# A nanobody against a Trm112p-domain protein

How does a binder cover an oily patch without upsetting the charges around it? That is the problem on this Trm112p-domain-containing protein from Basidiomycota, where helices present isoleucine and phenylalanine side chains near arginine, lysine and glutamate. Burying hydrocarbon is rewarding, but burying a charge without a partner is costly.

Target: MVRLITHNILACHVKGCTSNNFPLQLQGVQIELREAEFNPEFLKTFLPKIEWKALVDTAKEARDTSLPLEQPEMLDDEFLKNLHHVLLEIHIEEGTMICPNCKHNYPISNGIPNMLLAEHEVG

Starting nanobody: QVQLVETGGGLVQPGGSLRLSCTASGFTSSIEFDTWYRQAPGKQRELVAVIFDIGGGTNYTDSVRGRFTISRDNTKNMVYLQMNSLKPEDTAVYYCNVDSYKSWGQGTQVTVSS

A model of the two together, with the target as the first chain:
């Protein structure tokens, strides 16, 4: 199931597509909210690895505006709960992810993205 | 129905190495990421490492970065934690988890002492 945490780490992997290949653009997506276990230690450890602007922009596409535009210095419980919800509880069930550089389509069906490439697309 | 089984723990001297294994079974949906946690006596369970199935990205808590390596064998649905340069402070029960699943396995004990 593709959640926003996975979207935040995915870049296009088509042969030769090495710049402007992140974030993958969402098109025609169906969003589903599902509860996940709250784990603040995971969030604190993962936070420095998050591409923050991409996460906030993608959350807005899923109609969630709870995250601040800039990554905060203070990590209070309210912030961690909002981060948890955005990263781990917003699922993309249907739609397409599109590379902003090469325009390759990565369709999502039943929460599973098709990241497979044709032989001529593999490096 | 859902089972998480950790193996590979043991007693090792400082500077030694161990490789932990995790088998996850009984899941009906695709797994998106795998984690290792550890819990030392008297402490809260803490995240050690994460690996994402799609893209293969990894992340580690600072105290183990450069010493531990998480990896996954998708064909066997197995997750590994290679632990090198072990220190006494790595002594803990180690647990795997998948997609932050609500239940835990028994864990595997790692003890680093001279």

All structures here are computed, and every outcome is inferred from those models rather than measured. Numbering runs sequentially along each chain, not by an antibody scheme. Each round mutates the nanobody's working design, the best so far, and is compared with it.

## The hydrophobic face and its rim

Round 1. If F33E, F52D, D99E and K102E are made together, is the binder stronger or weaker?

Prediction: weaker. F33 in CDR1 rests against target R3 and L88, and F52 in CDR2 against target I5, I9 and F46. The variant has no reliable pose. Acids probably suit these largely oily surroundings poorly, though the four mutations cannot be separated.

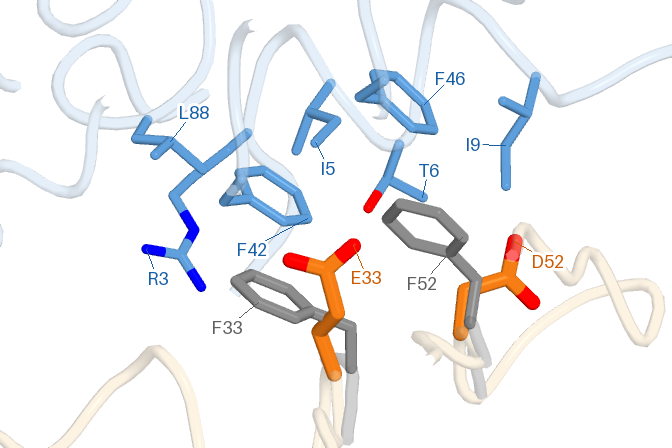
F33E and F52D near target R3, I5, I9, F46 and L88, with old side chains gray, new ones orange and target residues blue. Each close-up shows one of several predicted models, with close polar atoms joined by dashes; the text counts only contacts that most of the models share.

Round 2. How would you characterise binding with F52V?

Prediction: impaired. The model cannot place this variant with confidence. Valine is still hydrophobic, but may be too short to reach target I5, I9 and F46 as the ring does.

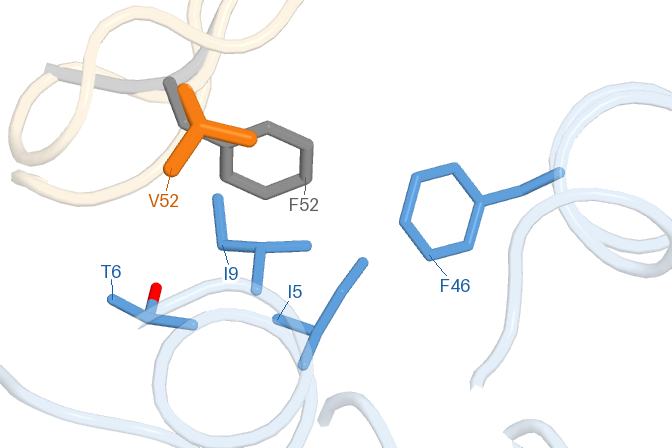
F52V beside target I5, I9 and F46.

Round 3. Could you say whether G55E, N59D, S100D and K102P together favour binding?

Prediction: no, they are unfavourable. N59 in CDR2 lies against target F46 and K49, while the other three only graze target L10 or E37. An acid might be expected to suit the lysine, yet no dependable pose emerges, and the old contacts identify no culprit.

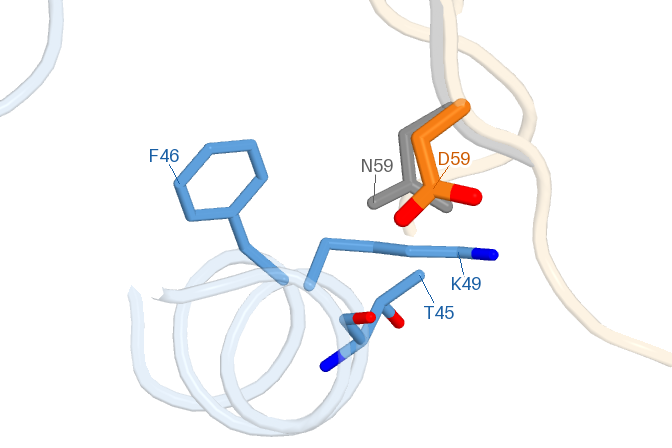
N59D beside target T45, F46 and K49.

## Around target R3 and the first helix

Round 4. Is binding diminished by D99L?

Prediction: yes, diminished, with no settled pose. D99 in CDR3 forms a salt bridge with target R3. Losing that pairing may matter, or a bulky hydrocarbon may simply fit badly here.

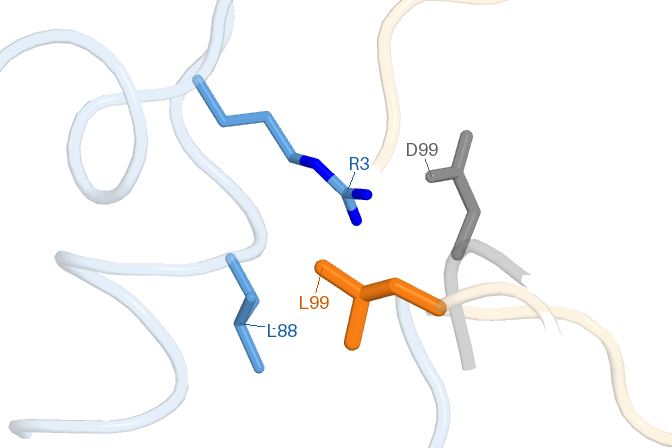
D99L near target R3 and L88.

Round 5. Does E32W make a stronger or weaker binder?

Prediction: weaker. E32 in CDR1 touches target V2, forms a salt bridge with target R3, and hydrogen-bonds to that arginine's backbone and to target T6. Tryptophan cannot reproduce this network, which plausibly explains why the variant docks unconvincingly.

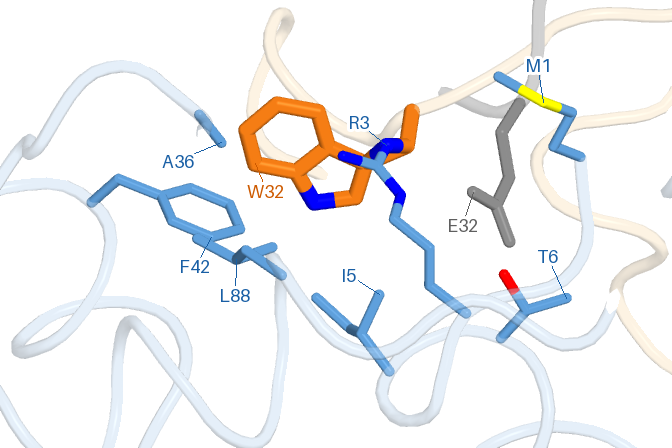
E32W near target M1, R3 and T6.

Round 6. What does F52Q do to binding?

Prediction: it impairs binding, leaving the pose uncertain. Glutamine reaches further than valine, but brings a polar amide to target I5, I9 and F46. The position seems to need both reach and nonpolar character.

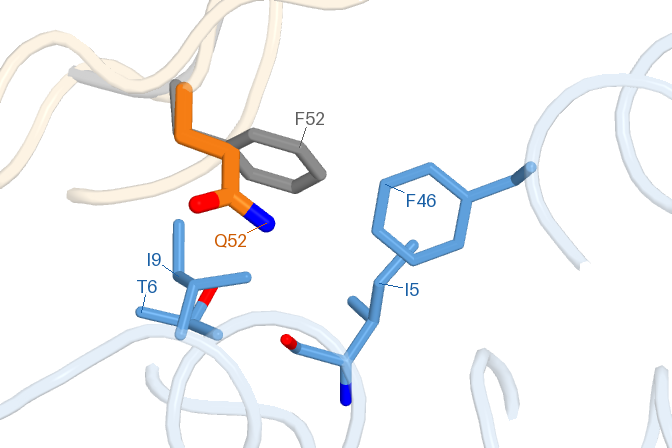
F52Q beside target I5, I9 and F46.

## The CDR3 edge and CDR1

Round 7. Is K102Y a favourable change?

Prediction: yes, strongly favourable. The CDR3 lysine only brushes target E37, whereas tyrosine lies against it. A broad ring may offer more surface than a flexible chain, although this contact alone hardly explains so large a gain. K102Y enters the working design.

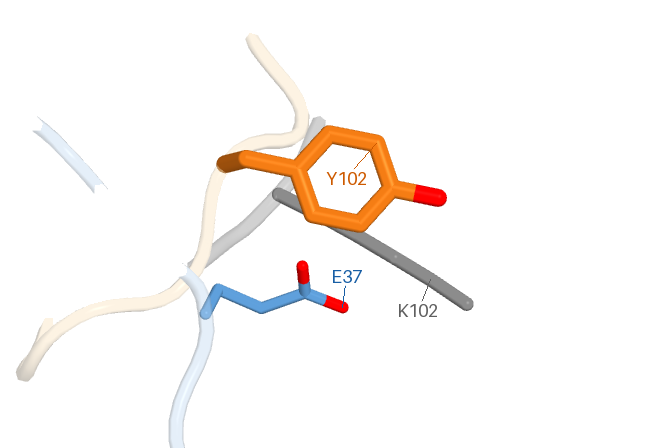
K102Y beside target E37.

Round 8. Does F33T diminish binding?

Prediction: yes, greatly. In the working design, F33 now sits against target F42 and L88. Small, partly polar threonine probably cannot fill that space, and no trustworthy pose is found.

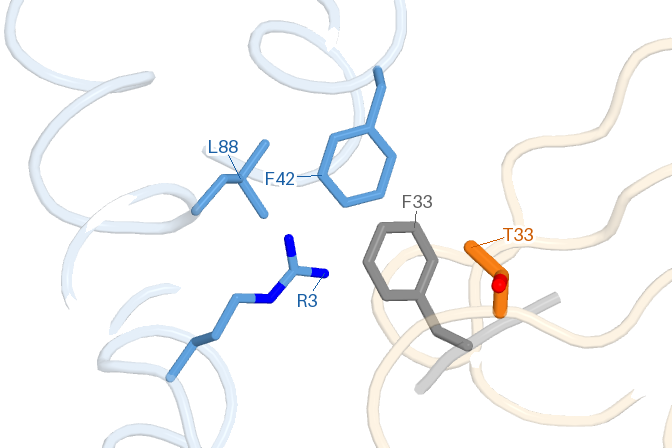
F33T near target R3, F42 and L88.

Round 9. With S30T, T35I, I54K and Y102F, would you expect a stronger or weaker binder?

Prediction: much weaker, without a credible pose. S30 and T35 make only glancing contacts, and Y102 leans on target E37, but I54 in CDR2 nestles among target T6, L10, P113 and M115. A charge in that mostly nonpolar spot is a reasonable suspect, though it is not tested alone.

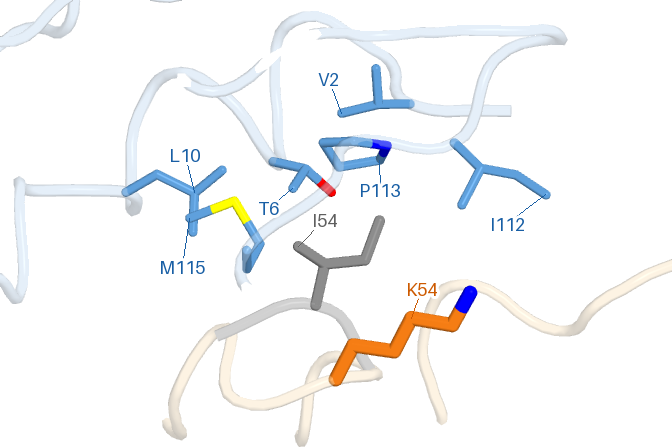
I54K among target T6, L10, P113 and M115.

Round 10. How does binding fare with F33W?

Prediction: severely impaired. Tryptophan keeps an aromatic ring for target F42 and L88, yet the model finds no firm placement. The larger ring system may overfill the space.

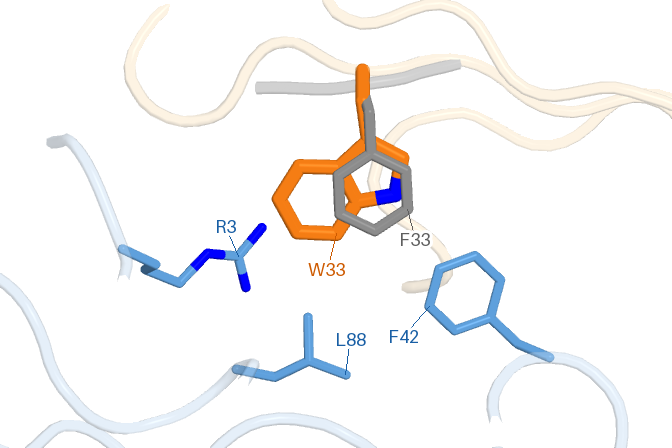
F33W near target R3, F42 and L88.

Round 11. Would you call E32R favourable?

Prediction: no, highly unfavourable, and the pose becomes unreliable. Arginine gives up the glutamate's hydrogen-bond acceptors and would face target R3 with a like charge. Together with E32W, this suggests that the acid matters.

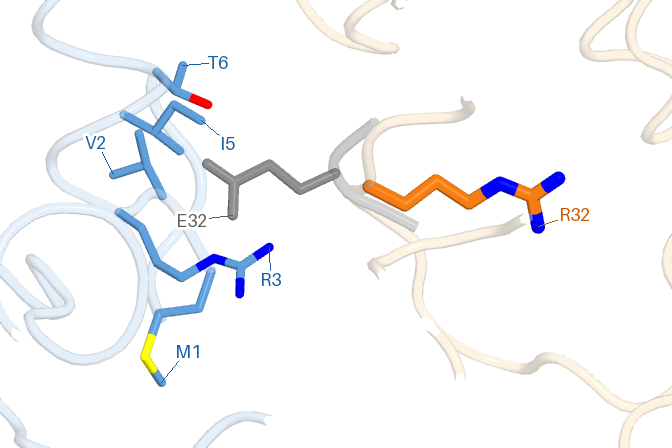
E32R near target V2, R3 and T6.

## Contacts across the three loops

Round 12. Is binding reduced by T35D, F52M, N59Y and S100L together?

Prediction: yes, sharply, with no convincing pose. F52 and N59 both meet target F46, while T35 just reaches target F42 and S100 skims target A36 and E37. An acid near a ring, or extra bulk elsewhere, could be responsible, so this is no verdict on methionine alone.

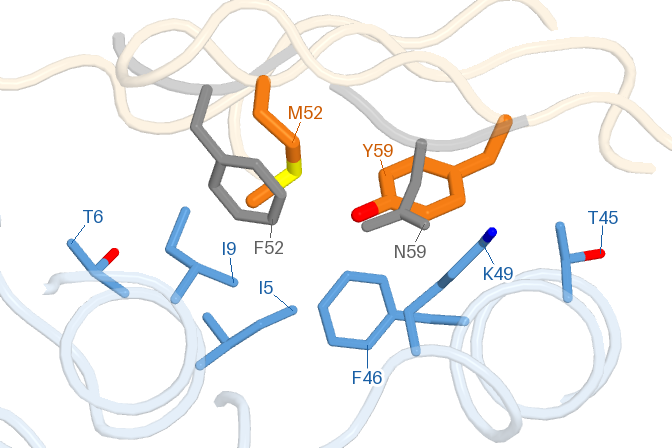
F52M and N59Y near target I5, I9, F46 and K49.

Round 13. Do E32D, F33Y, F52S and D99G give a stronger or weaker binder?

Prediction: far weaker. The mutations shorten one acid that pairs with target R3, remove the other, and put hydroxyls at two hydrophobic contacts. With so much disturbed and no dependable pose, blame cannot be assigned.

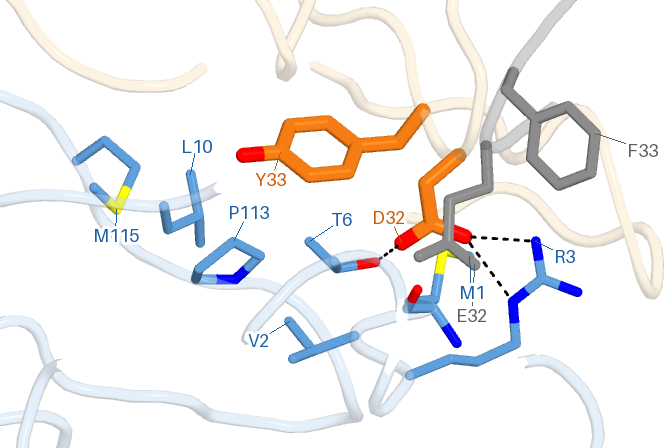
E32D and F33Y near target R3, T6 and L10.

Round 14. How would you describe binding with F33I?

Prediction: greatly impaired, with the placement again in doubt. Isoleucine is hydrophobic, but its branched shape may be a poor substitute for a flat ring against target F42 and L88.

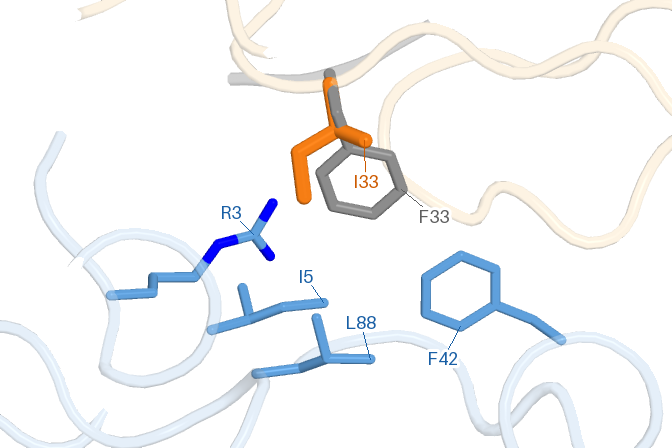
F33I near target I5, F42 and L88.

Round 15. Is the combination of S30L, V50F, D99N and S100A favourable?

Prediction: no, very unfavourable. V50 in CDR2 already touches target F46, so a ring might crowd it, and D99N removes a charge facing target R3. The two serines make only marginal contacts. No reliable pose is available to separate these possibilities.

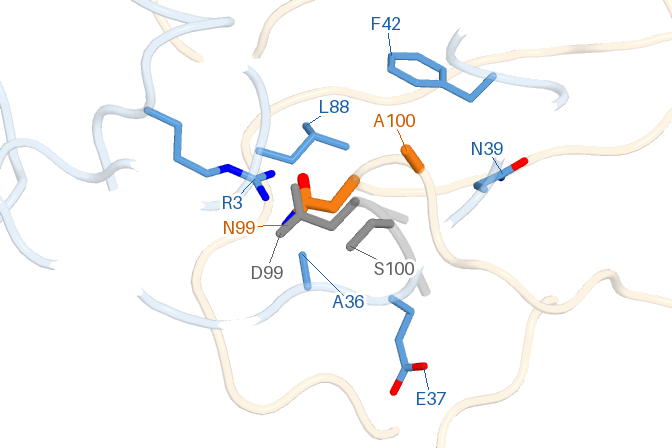
S100A and D99N near target R3, A36 and E37.

Round 16. Is binding diminished by F33L?

Prediction: yes, heavily. Even leucine yields no secure pose in place of the ring against target F42 and L88. Smaller and larger replacements have all lost, suggesting that the fit depends on phenylalanine's particular shape.

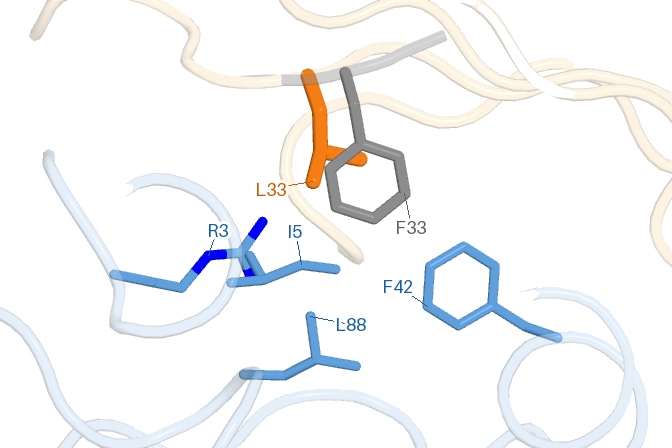
F33L near target I5, F42 and L88.

## From target N39 to K49

Round 17. If S100G is made, is the binder stronger or weaker?

Prediction: weaker. Serine skims target A36 and E37, whereas glycine makes a backbone hydrogen bond to target N39. Framework Y37 moves its hydrogen bond from target N39 to T45, and framework R45 meets target E41. However, binder L47 loses target F42 and binder N59 loses target F46. Those lost ring contacts may outweigh the gains.

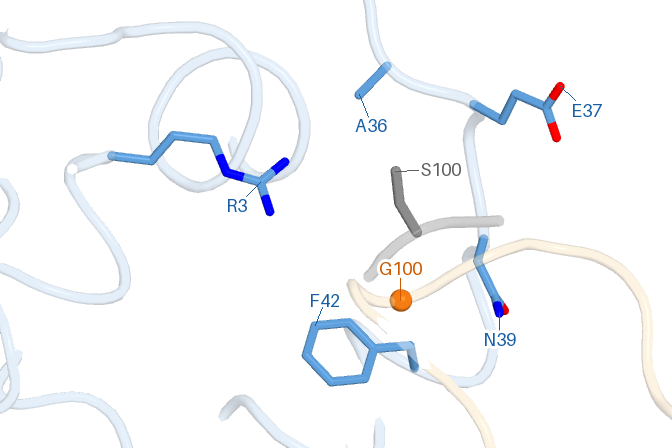
S100G near target A36, E37 and N39.

Round 18. How would you characterise binding with F52L, N59R, D99G and Y102P?

Prediction: improved, in a shifted pose. L52 lies against target T6, I9 and L10, where phenylalanine met I5, I9 and F46. R59 keeps contact with target K49, trades F46 for I9, and hydrogen-bonds to target N8 and the backbones of N8 and K49. Arginine's long stem and multiple donors plausibly suit this mixed surface.

G99 gives up the salt bridge to target R3, and P102 leaves target E37 and merely brushes N39. In the framework, R45 gains a salt bridge with target E41, Y37 moves from target N39 to T45, and L47 from target F42 to F46. Binder F33 loses target L88. No mutation earns the credit alone, and all four enter the working design.

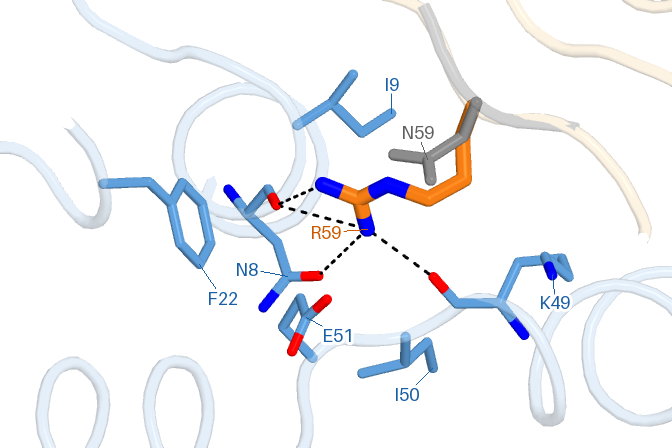
N59R near target N8, I9 and K49.

Round 19. Could you say whether V50R is favourable?

Prediction: no, strongly unfavourable. V50 sits against target F46, and arginine probably brings too much length and charge to that hydrophobic contact. The variant has no trustworthy pose.

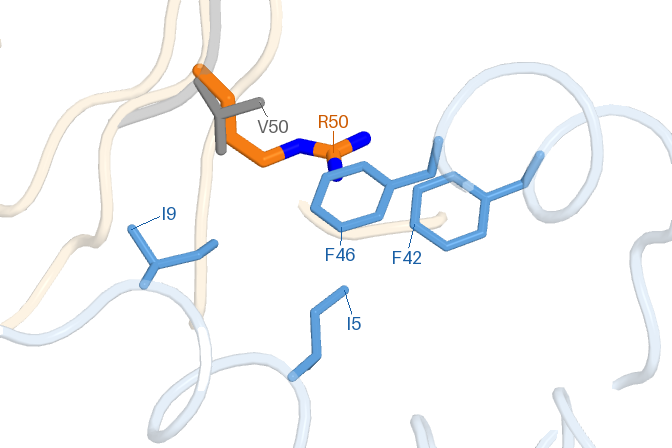
V50R near target I9, F42 and F46.

## The whole interface

The best design is that of round 18, differing from the start by F52L, N59R, D99G and K102P. It is predicted to bind far better than the start, with moderate confidence in the modelled interface.

Final nanobody: QVQLVETGGGLVQPGGSLRLSCTASGFTSSIEFDTWYRQAPGKQRELVAVILDIGGGTRYTDSVRGRFTISRDNTKNMVYLQMNSLKPEDTAVYYCNVGSYPSWGQGTQVTVSS

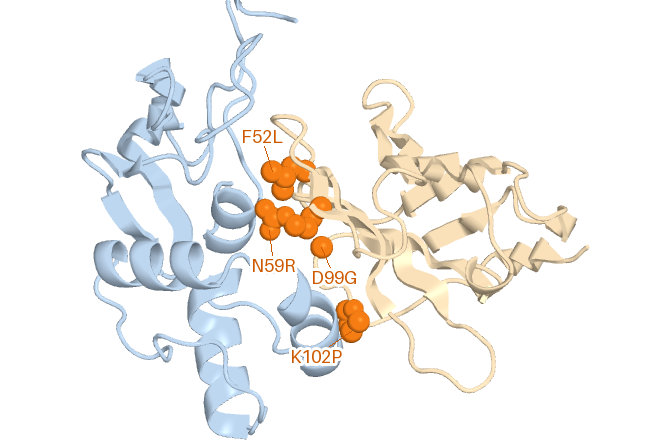
The final complex, with the target pale blue, the binder pale orange and the side chains that differ from the start as orange spheres.

What does this target want? The predictions favour an acid at binder position 32, paired with target R3 and T6, and phenylalanine at 33, finally against target I5 and F42. They favour hydrophobic cover from binder V50 and L47 over target F46, from I54 over target P113 and M115, and from leucine or phenylalanine at 52 over target I9.

At the rim, the best model has binder R59 bonding to target N8 and K49, binder R45 and D62 pairing with target E41 and K49, and binder S100 making a backbone bond to target N39. R59, like L52, G99 and P102, is supported only as part of its set. In that setting, neither D99's salt bridge nor Y102 is required.

The predictions disfavour replacing E32 or F33, a short or polar side chain at 52, leucine at 99, glycine at 100, and charge within the hydrophobic contacts, most clearly at 50.